The target is an anti-sigma factor antagonist from Bacillales: MQIYQRSRVTILDIKSEVTIKNSDLFRTTMQRLLNHPSLHLILNLEHVTYLNSSALGIIADIAIKAKEAEKELVITGIQSPMNEIFEVVKFDTFMKIFSTAEEAIDYFEQH

The starting antibody Fv, with heavy chain (HC) and light chain (LC) each numbered sequentially: VH: QVQLVQSGAEVKKPGASVKVSCKAFGYTFTDYNMHWVRQAPGQGLEWVGWIAPFSGETNYAQKFQGRVTMTRDTSISTAYMELSRLRSDDTAVYYCARFGGFGSPRHIWGQGTMVTVSS VL: DIQMTQSPSSVSASVGDRVTIACRASESVGYYLNWYQQRPGKAPQLLIYAADRLQSGVPSRFSGSGSGTDFTLTINSLQPEDFATYYCQQRSAGKYTFGGGTKLEIK

Here is the predicted structure of the unmutated complex.
Amino acid sequence: MQIYQRSRVTILDIKSEVTIKNSDLFRTTMQRLLNHPSLHLILNLEHVTYLNSSALGIIADIAIKAKEAEKELVITGIQSPMNEIFEVVKFDTFMKIFSTAEEAIDYFEQH
Amino acid sequence: QVQLVQSGAEVKKPGASVKVSCKAFGYTFTDYNMHWVRQAPGQGLEWVGWIAPFSGETNYAQKFQGRVTMTRDTSISTAYMELSRLRSDDTAVYYCARFGGFGSPRHIWGQGTMVTVSS
Amino acid sequence: DIQMTQSPSSVSASVGDRVTIACRASESVGYYLNWYQQRPGKAPQLLIYAADRLQSGVPSRFSGSGSGTDFTLTINSLQPEDFATYYCQQRSAGKYTFGGGTKLEIK
Repeated sequence: MQIYQRSRVTILDIKSEVTIKNSDLFRTTMQRLLNHPSLHLILNLEHVTYLNSSALGIIADIAIKAKEAEKELVITGIQSPMNEIFEVVKFDTFMKIFSTAEEAIDYFEQH
Repeated sequence: QVQLVQSGAEVKKPGASVKVSCKAFGYTFTDYNMHWVRQAPGQGLEWVGWIAPFSGETNYAQKFQGRVTMTRDTSISTAYMELSRLRSDDTAVYYCARFGGFGSPRHIWGQGTMVTVSS
Repeated sequence: DIQMTQSPSSVSASVGDRVTIACRASESVGYYLNWYQQRPGKAPQLLIYAADRLQSGVPSRFSGSGSGTDFTLTINSLQPEDFATYYCQQRSAGKYTFGGGTKLEIK
């Protein structure tokens, strides 16, 4: 899991799946992303094939906290079939989802 | 229309407390933080803090920590700011404001509430 | 809390002049700095957000620049309606801080 800056955004790249084995690391890393000074945050899932229910809960919690900190967290790179899980749990009703990090960066630069 | 309507002017003695209300209209109250900003006569703007109406979480400027309490009642879309142990240099117009965030670029200010602290 | 130092505190200028207002943060705020215009008896209005992005409906003679700790508002070709007080304001680290203001008086 790696946090870096591109343009005026801060990106968290998840390199592999999130399971019980790395759930605490994921929670801690998501908190570091939230606490980064940038107001524009990207969770990039393009290499992720699996997220457990705990990881989805962590994402939702951090998204709510980002909104209250007056930051915007968006998700990028969700691959099939994982995109269907995000639709079923209705993540797209409270946060924006883009196909690529480049699209999210373009969104933030225009808004 | 989106609007913030504040309670009326207050005259207080030093050592008292004041509670100002701010009622939100025309938007989902819990979607945006409510900010409080004051301006003493002829002086600049001073941020007091914010409340997140969804959770009730607050964040105060260090200067006001320990004297200010921000609350809300989500059933009536109303935020409150209470300032205690008033002194003469607390005399100011107190504004509530919804600052623009993602998905809403507009800043909306209440009409202001004059609080006068005099002996 | 992050302190914002704004200079000058006032400036007198003529219509058509270029005016520059400076704002310094006590620590880095990245580009999370706004500029506001306040006319007498009115609530402040947002001019510039994210250091250099012009708010919708604001004339293009206004511009912002800077990042980190040092920021500048520039008004090119000053107009009579630009008579007002200008404030910078940071929004980094979950808190807001305003500069002390710059009163722009037109000669």

All structures and binding outcomes here are computed predictions, with no affinity measurements behind them.

The first candidate, LC Tyr32→Leu in CDR-L1, outperforms the starting antibody in silico and becomes the working design. The tyrosine lies against target Ser38 and Leu39 and hydrogen-bonds to the Leu39 backbone. Leucine gives up that bond but keeps the packing and extends it to target Pro37, suggesting that a compact aliphatic side chain fits this loop better. The heavy chain's contacts shift too, with HC Asp31 losing its salt bridge to target Lys67, so the effect may not be purely local.

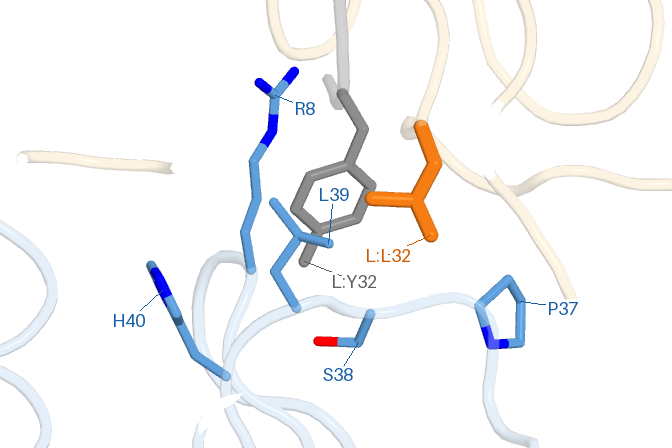
LC Tyr32→Leu beside target Pro37, Ser38 and Leu39, with the old side chain in gray, the new one in orange and target residues in blue. Dashes in these pictures mark polar contacts in a single prediction; the text goes by what most predictions agree on, which may be fewer bonds.

Pairing LC Arg53→Tyr in CDR-L2 with LC Ala93→Gly in CDR-L3 scores far below the working design. Tyrosine removes a positive charge near target Arg8, which sounds helpful, but it only grazes that residue. LC position 93 has no lasting target contact in either form. These contacts do not explain so large a drop.

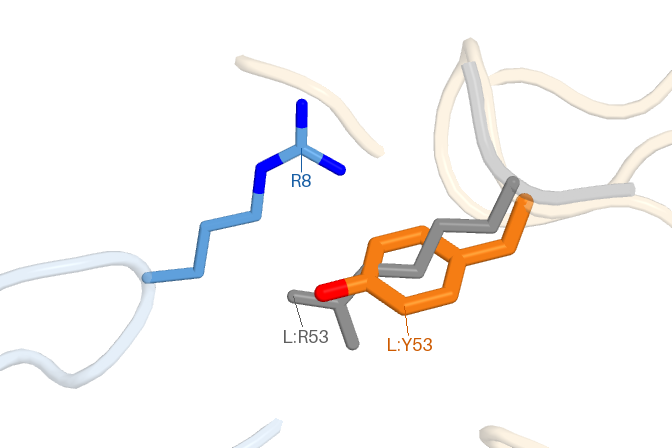
LC Arg53→Tyr near target Arg8.

HC Glu57→Arg in CDR-H2, together with HC Gly103→Pro in CDR-H3, scores about level, and neither is kept. Arginine turns a like-charge encounter with Glu68, on a target helix, into a salt bridge, while proline loses a faint contact with target His111. HC Phe54 and Phe102 also lose packing, which may offset the better charge match.

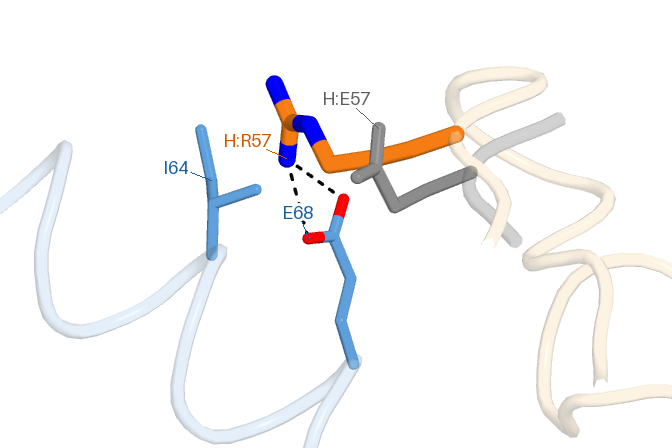
HC Glu57→Arg with target Ile64 and Glu68.

The next candidate combines HC Phe102→Tyr in CDR-H3 with the reversion LC Leu32→Tyr, and it underperforms in silico. The HC ring leaves target His40 to rest against Lys67, Lys71 and Glu72, hydrogen-bonding to the backbone of both lysines. LC Tyr32 recovers its bond to target Leu39 but loses Pro37. Undoing the earlier leucine gain probably contributes to the decline, despite the added hydrogen bonds.

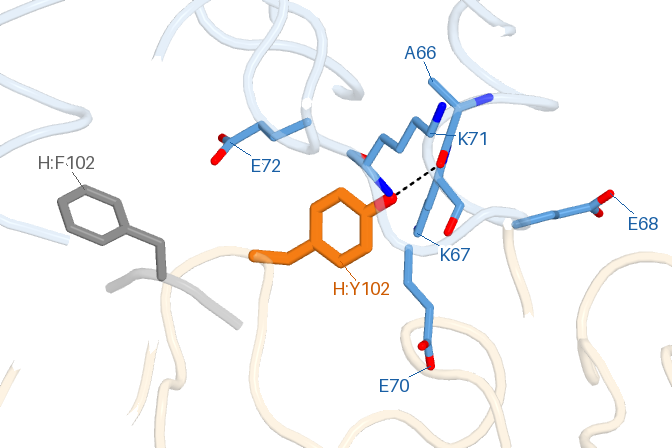
HC Phe102→Tyr near target Lys67, Lys71 and Glu72, with the old binder superimposed on the new pose.

With LC Leu32→Phe and LC Arg53→Tyr, the antibody scores far below the working design. The leucine had nestled against target Pro37, Ser38 and Leu39, and the arginine had sat near target Arg8. No reliable bound arrangement emerges, so the new contacts are unknown. An aromatic ring may again suit LC position 32 less well, but LC Tyr53 could also be responsible.

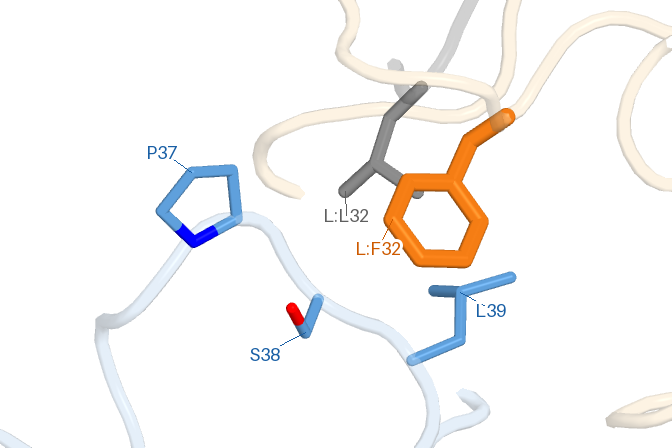
LC Leu32→Phe with target Pro37, Ser38 and Leu39.

HC Phe102→Pro plus LC Gly94→Asn in CDR-L3 scores above the working design, and both mutations carry forward. Where phenylalanine leaned only on target His40, proline meets Leu39, His40 and Lys71. Asparagine reaches target Ala69 from a position that had no stable contact, and the salt bridge from HC Asp31 to target Lys67 returns. Proline's small, rigid ring may fit more snugly, although either mutation could supply the gain.

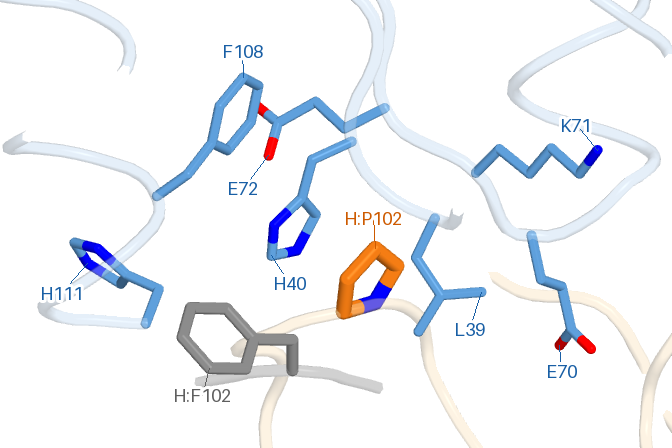
HC Phe102→Pro among target Leu39, His40 and Lys71.

HC Glu57→Arg appears again, now with LC Ser92→Thr in CDR-L3, and the candidate roughly ties, leaving the working design unchanged. Arginine once more adds a salt bridge to target Glu68, while threonine, like serine, only brushes target Pro37. An attractive charge pair evidently does not guarantee better predicted binding.

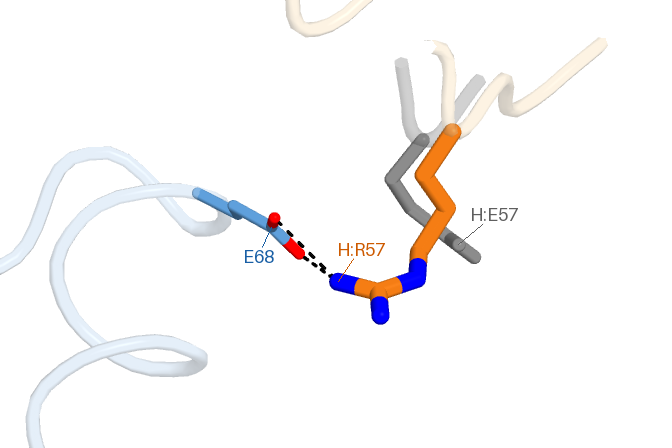
HC Glu57→Arg beside target Glu68.

A candidate carrying HC Asn33→Ile in CDR-H1 and HC Ala52→Asp in CDR-H2 underperforms by a wide margin in silico. The asparagine had hydrogen-bonded to the backbone of target Glu68 and touched Glu70, while the alanine lay against Glu68. The variant cannot be placed with confidence, but chemistry suggests two problems: isoleucine's side chain cannot make that bond, and aspartate brings negative charge to an acidic patch.

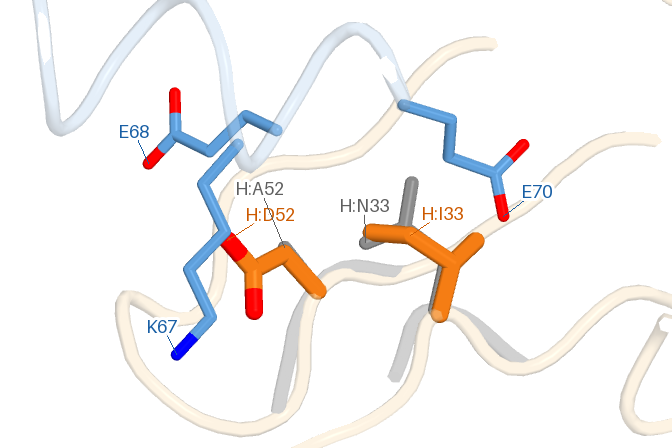
HC Asn33→Ile and HC Ala52→Asp overlaid on the earlier design's pose, near target Lys67, Glu68 and Glu70.

LC Tyr31→Thr in CDR-L1 with LC Arg91→Ser in CDR-L3 also scores far below the working design. The tyrosine had packed against and hydrogen-bonded to target Arg8, Ser38 and Leu39. The arginine had stretched along target Leu39 and Glu70, bonding to the backbone of Ala69 and Glu70. Both replacements are probably too short for these jobs, though there is no trustworthy pose to check.

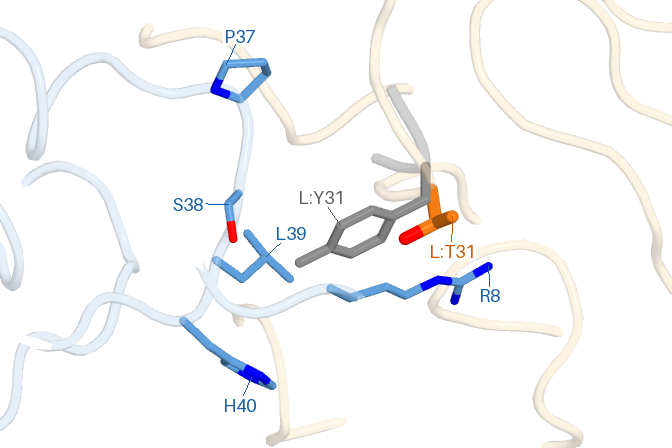
LC Tyr31→Thr overlaid on the earlier design's pose, with target Arg8, Ser38 and Leu39.

Combining HC Glu57→Arg with LC Gly30→Ser in CDR-L1 outperforms in silico, and both join the working design. Arginine keeps the packing against target Glu68 and adds its salt bridge. Serine touches target Pro37 and hydrogen-bonds to its backbone, where glycine had no consistent contact. Since the other HC Arg57 candidates only tied, serine is the likelier contributor, but it is not tested alone.

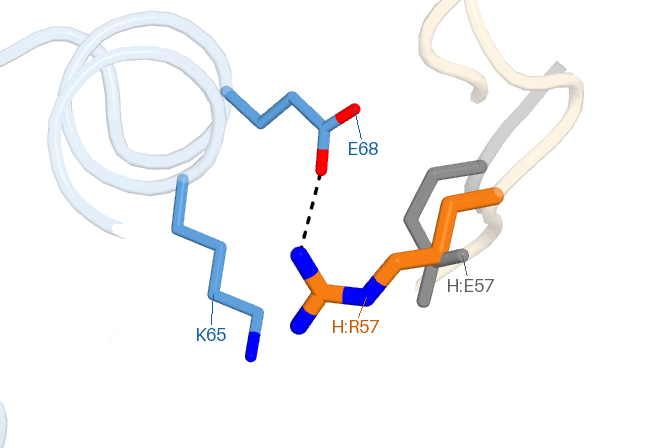
HC Glu57→Arg with target Lys65 and Glu68.

Next come HC His35→Tyr in CDR-H1 and LC Arg91→Val, which together score far below the working design. The histidine had hydrogen-bonded to target Glu70, whose backbone the arginine also held. The modelled complex is too uncertain to read. Tyrosine may be too bulky for the histidine's place, and valine has neither arginine's reach nor its side-chain hydrogen-bond donors.

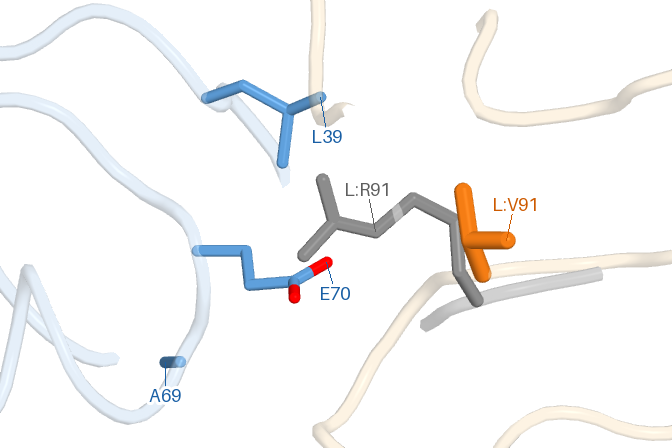
LC Arg91→Val near target Leu39, Ala69 and Glu70.

On its own, LC Arg91→Thr underperforms in silico. Threonine makes no persistent target contact, giving up the packing against target Leu39 and Glu70 and the backbone bonds to Ala69 and Glu70. This isolates the arginine's value in the predictions. A need for length and hydrogen-bond donors would fit the serine and valine results as well.

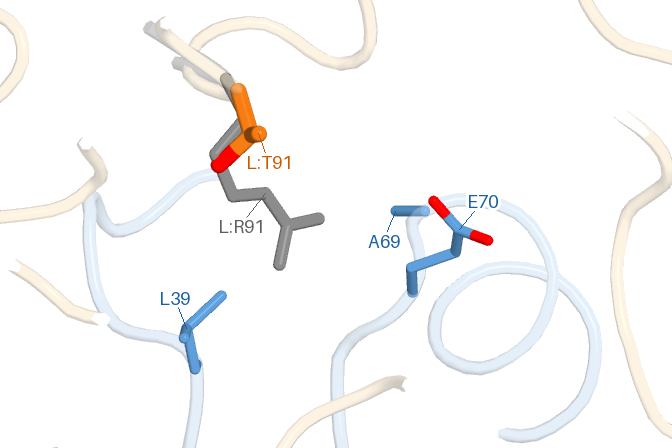
LC Arg91→Thr near target Leu39, Ala69 and Glu70.

Introducing HC Asn33→Phe and LC Tyr31→Asp puts the candidate far below the working design. Phenylalanine cannot reproduce asparagine's bond to the target Glu68 backbone. Aspartate might seem a good partner for target Arg8, but it lacks the broad ring that also covered Ser38 and Leu39. Either loss could matter, and no dependable structure is available to show what replaces them.

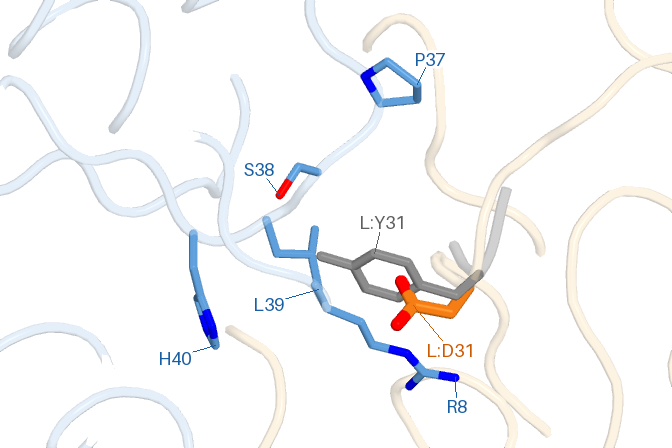
LC Tyr31→Asp overlaid on the earlier design's pose, with target Arg8, Ser38 and Leu39.

The single mutation HC Phe99→Ser in CDR-H3 scores on a par with the working design and is not retained. Phenylalanine hardly reaches target Glu70, whereas serine sits against it and forms a hydrogen bond. HC Asn33 also gains a bond to that glutamate. Meanwhile HC Pro102 loses its packing with target Leu39 and His40, so gains and losses may cancel.

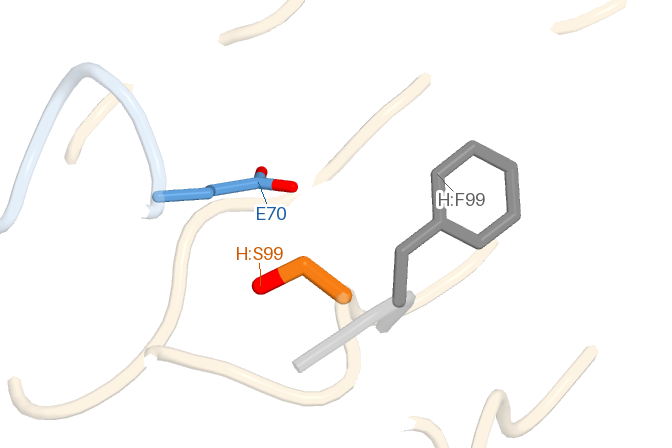
HC Phe99→Ser beside target Glu70.

HC Asp31→Ser in CDR-H1 with HC Gly101→Tyr in CDR-H3 makes little difference in silico, and the working design stands. Serine gives up the salt bridge to target Lys67, while tyrosine turns a glancing contact with target Glu70 into real packing. This could be an even trade, or neither contact may count for much.

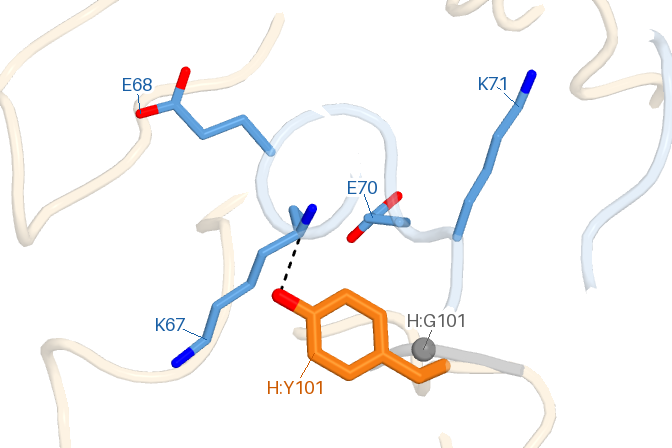
HC Gly101→Tyr with target Lys67, Glu68, Glu70 and Lys71.

HC Ser55→Thr in CDR-H2 and LC Tyr96→Arg in CDR-L3 together score above the working design and are adopted. Threonine preserves serine's hydrogen bond to target Glu68. Arginine replaces tyrosine's hydrogen bond to target Glu70 with a salt bridge. That charge match is a plausible source of the gain, though the two mutations are not separated.

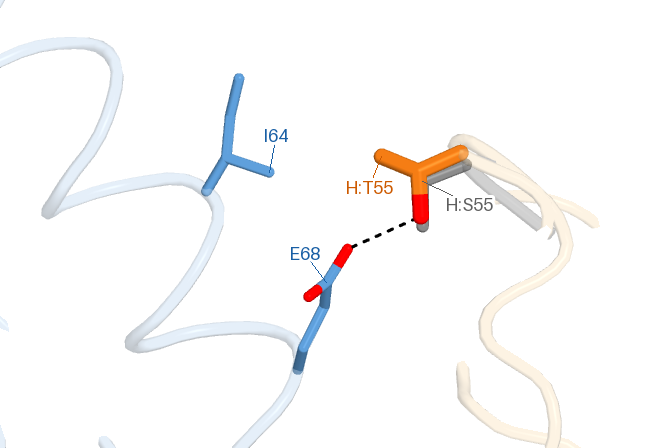
HC Ser55→Thr with target Ile64 and Glu68.

A candidate with HC Pro102→Tyr and LC Arg53→Tyr underperforms in silico and is set aside. In the working design the proline now touches target Leu39, His40 and Glu72, and tyrosine keeps Leu39 and His40 but loses Glu72. At LC position 53, faint contacts with target Arg8 and Glu109 dwindle to Arg8 alone. The lost packing may matter, but every candidate with LC Tyr53 has fallen short, for reasons its contacts do not reveal.

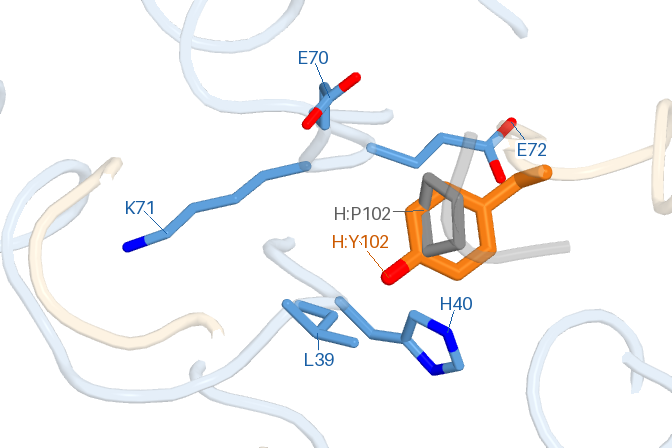
HC Pro102→Tyr among target Leu39, His40 and Glu72.

The best design overall carries HC Ser55→Thr, Glu57→Arg and Phe102→Pro, along with LC Gly30→Ser, Tyr32→Leu, Gly94→Asn and Tyr96→Arg. It scores far above the starting antibody, and its interface is predicted with confidence.

Its sequence is: VH: QVQLVQSGAEVKKPGASVKVSCKAFGYTFTDYNMHWVRQAPGQGLEWVGWIAPFTGRTNYAQKFQGRVTMTRDTSISTAYMELSRLRSDDTAVYYCARFGGPGSPRHIWGQGTMVTVSS VL: DIQMTQSPSSVSASVGDRVTIACRASESVSYLLNWYQQRPGKAPQLLIYAADRLQSGVPSRFSGSGSGTDFTLTINSLQPEDFATYYCQQRSANKRTFGGGTKLEIK

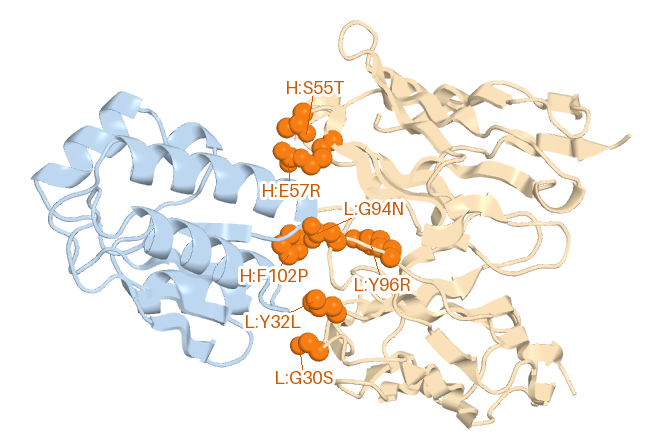
The whole final complex, with the target in pale blue, the binder in pale orange and side chains that differ from the start as orange spheres.

Around target Glu68, Ala69 and Glu70, the predictions favor hydrogen-bond donors and well-placed positive charge. LC Arg91 has the clearest support, with a long side chain that reaches the target backbone. HC Asn33, HC His35 and a hydroxyl at HC position 55 supply further hydrogen bonds, while LC Asn94 adds packing. LC Arg96 and HC Arg57 provide salt bridges, though the latter shows no clear benefit of its own.

Along the target loop from Pro37 to Leu39, the predictions favor a close fit: a small polar residue at LC position 30, tyrosine at LC position 31 and leucine at LC position 32. LC Asp52 pairs with nearby target Arg8, and a compact proline at HC position 102 covers target Leu39 and His40.

The predictions argue against shortening LC Arg91 or putting an aromatic ring at LC position 32. On the weaker evidence of paired mutations, they also disfavor replacing LC Tyr31 or HC His35, making HC position 33 hydrophobic, making HC position 52 acidic, and placing tyrosine at LC position 53 or HC position 102.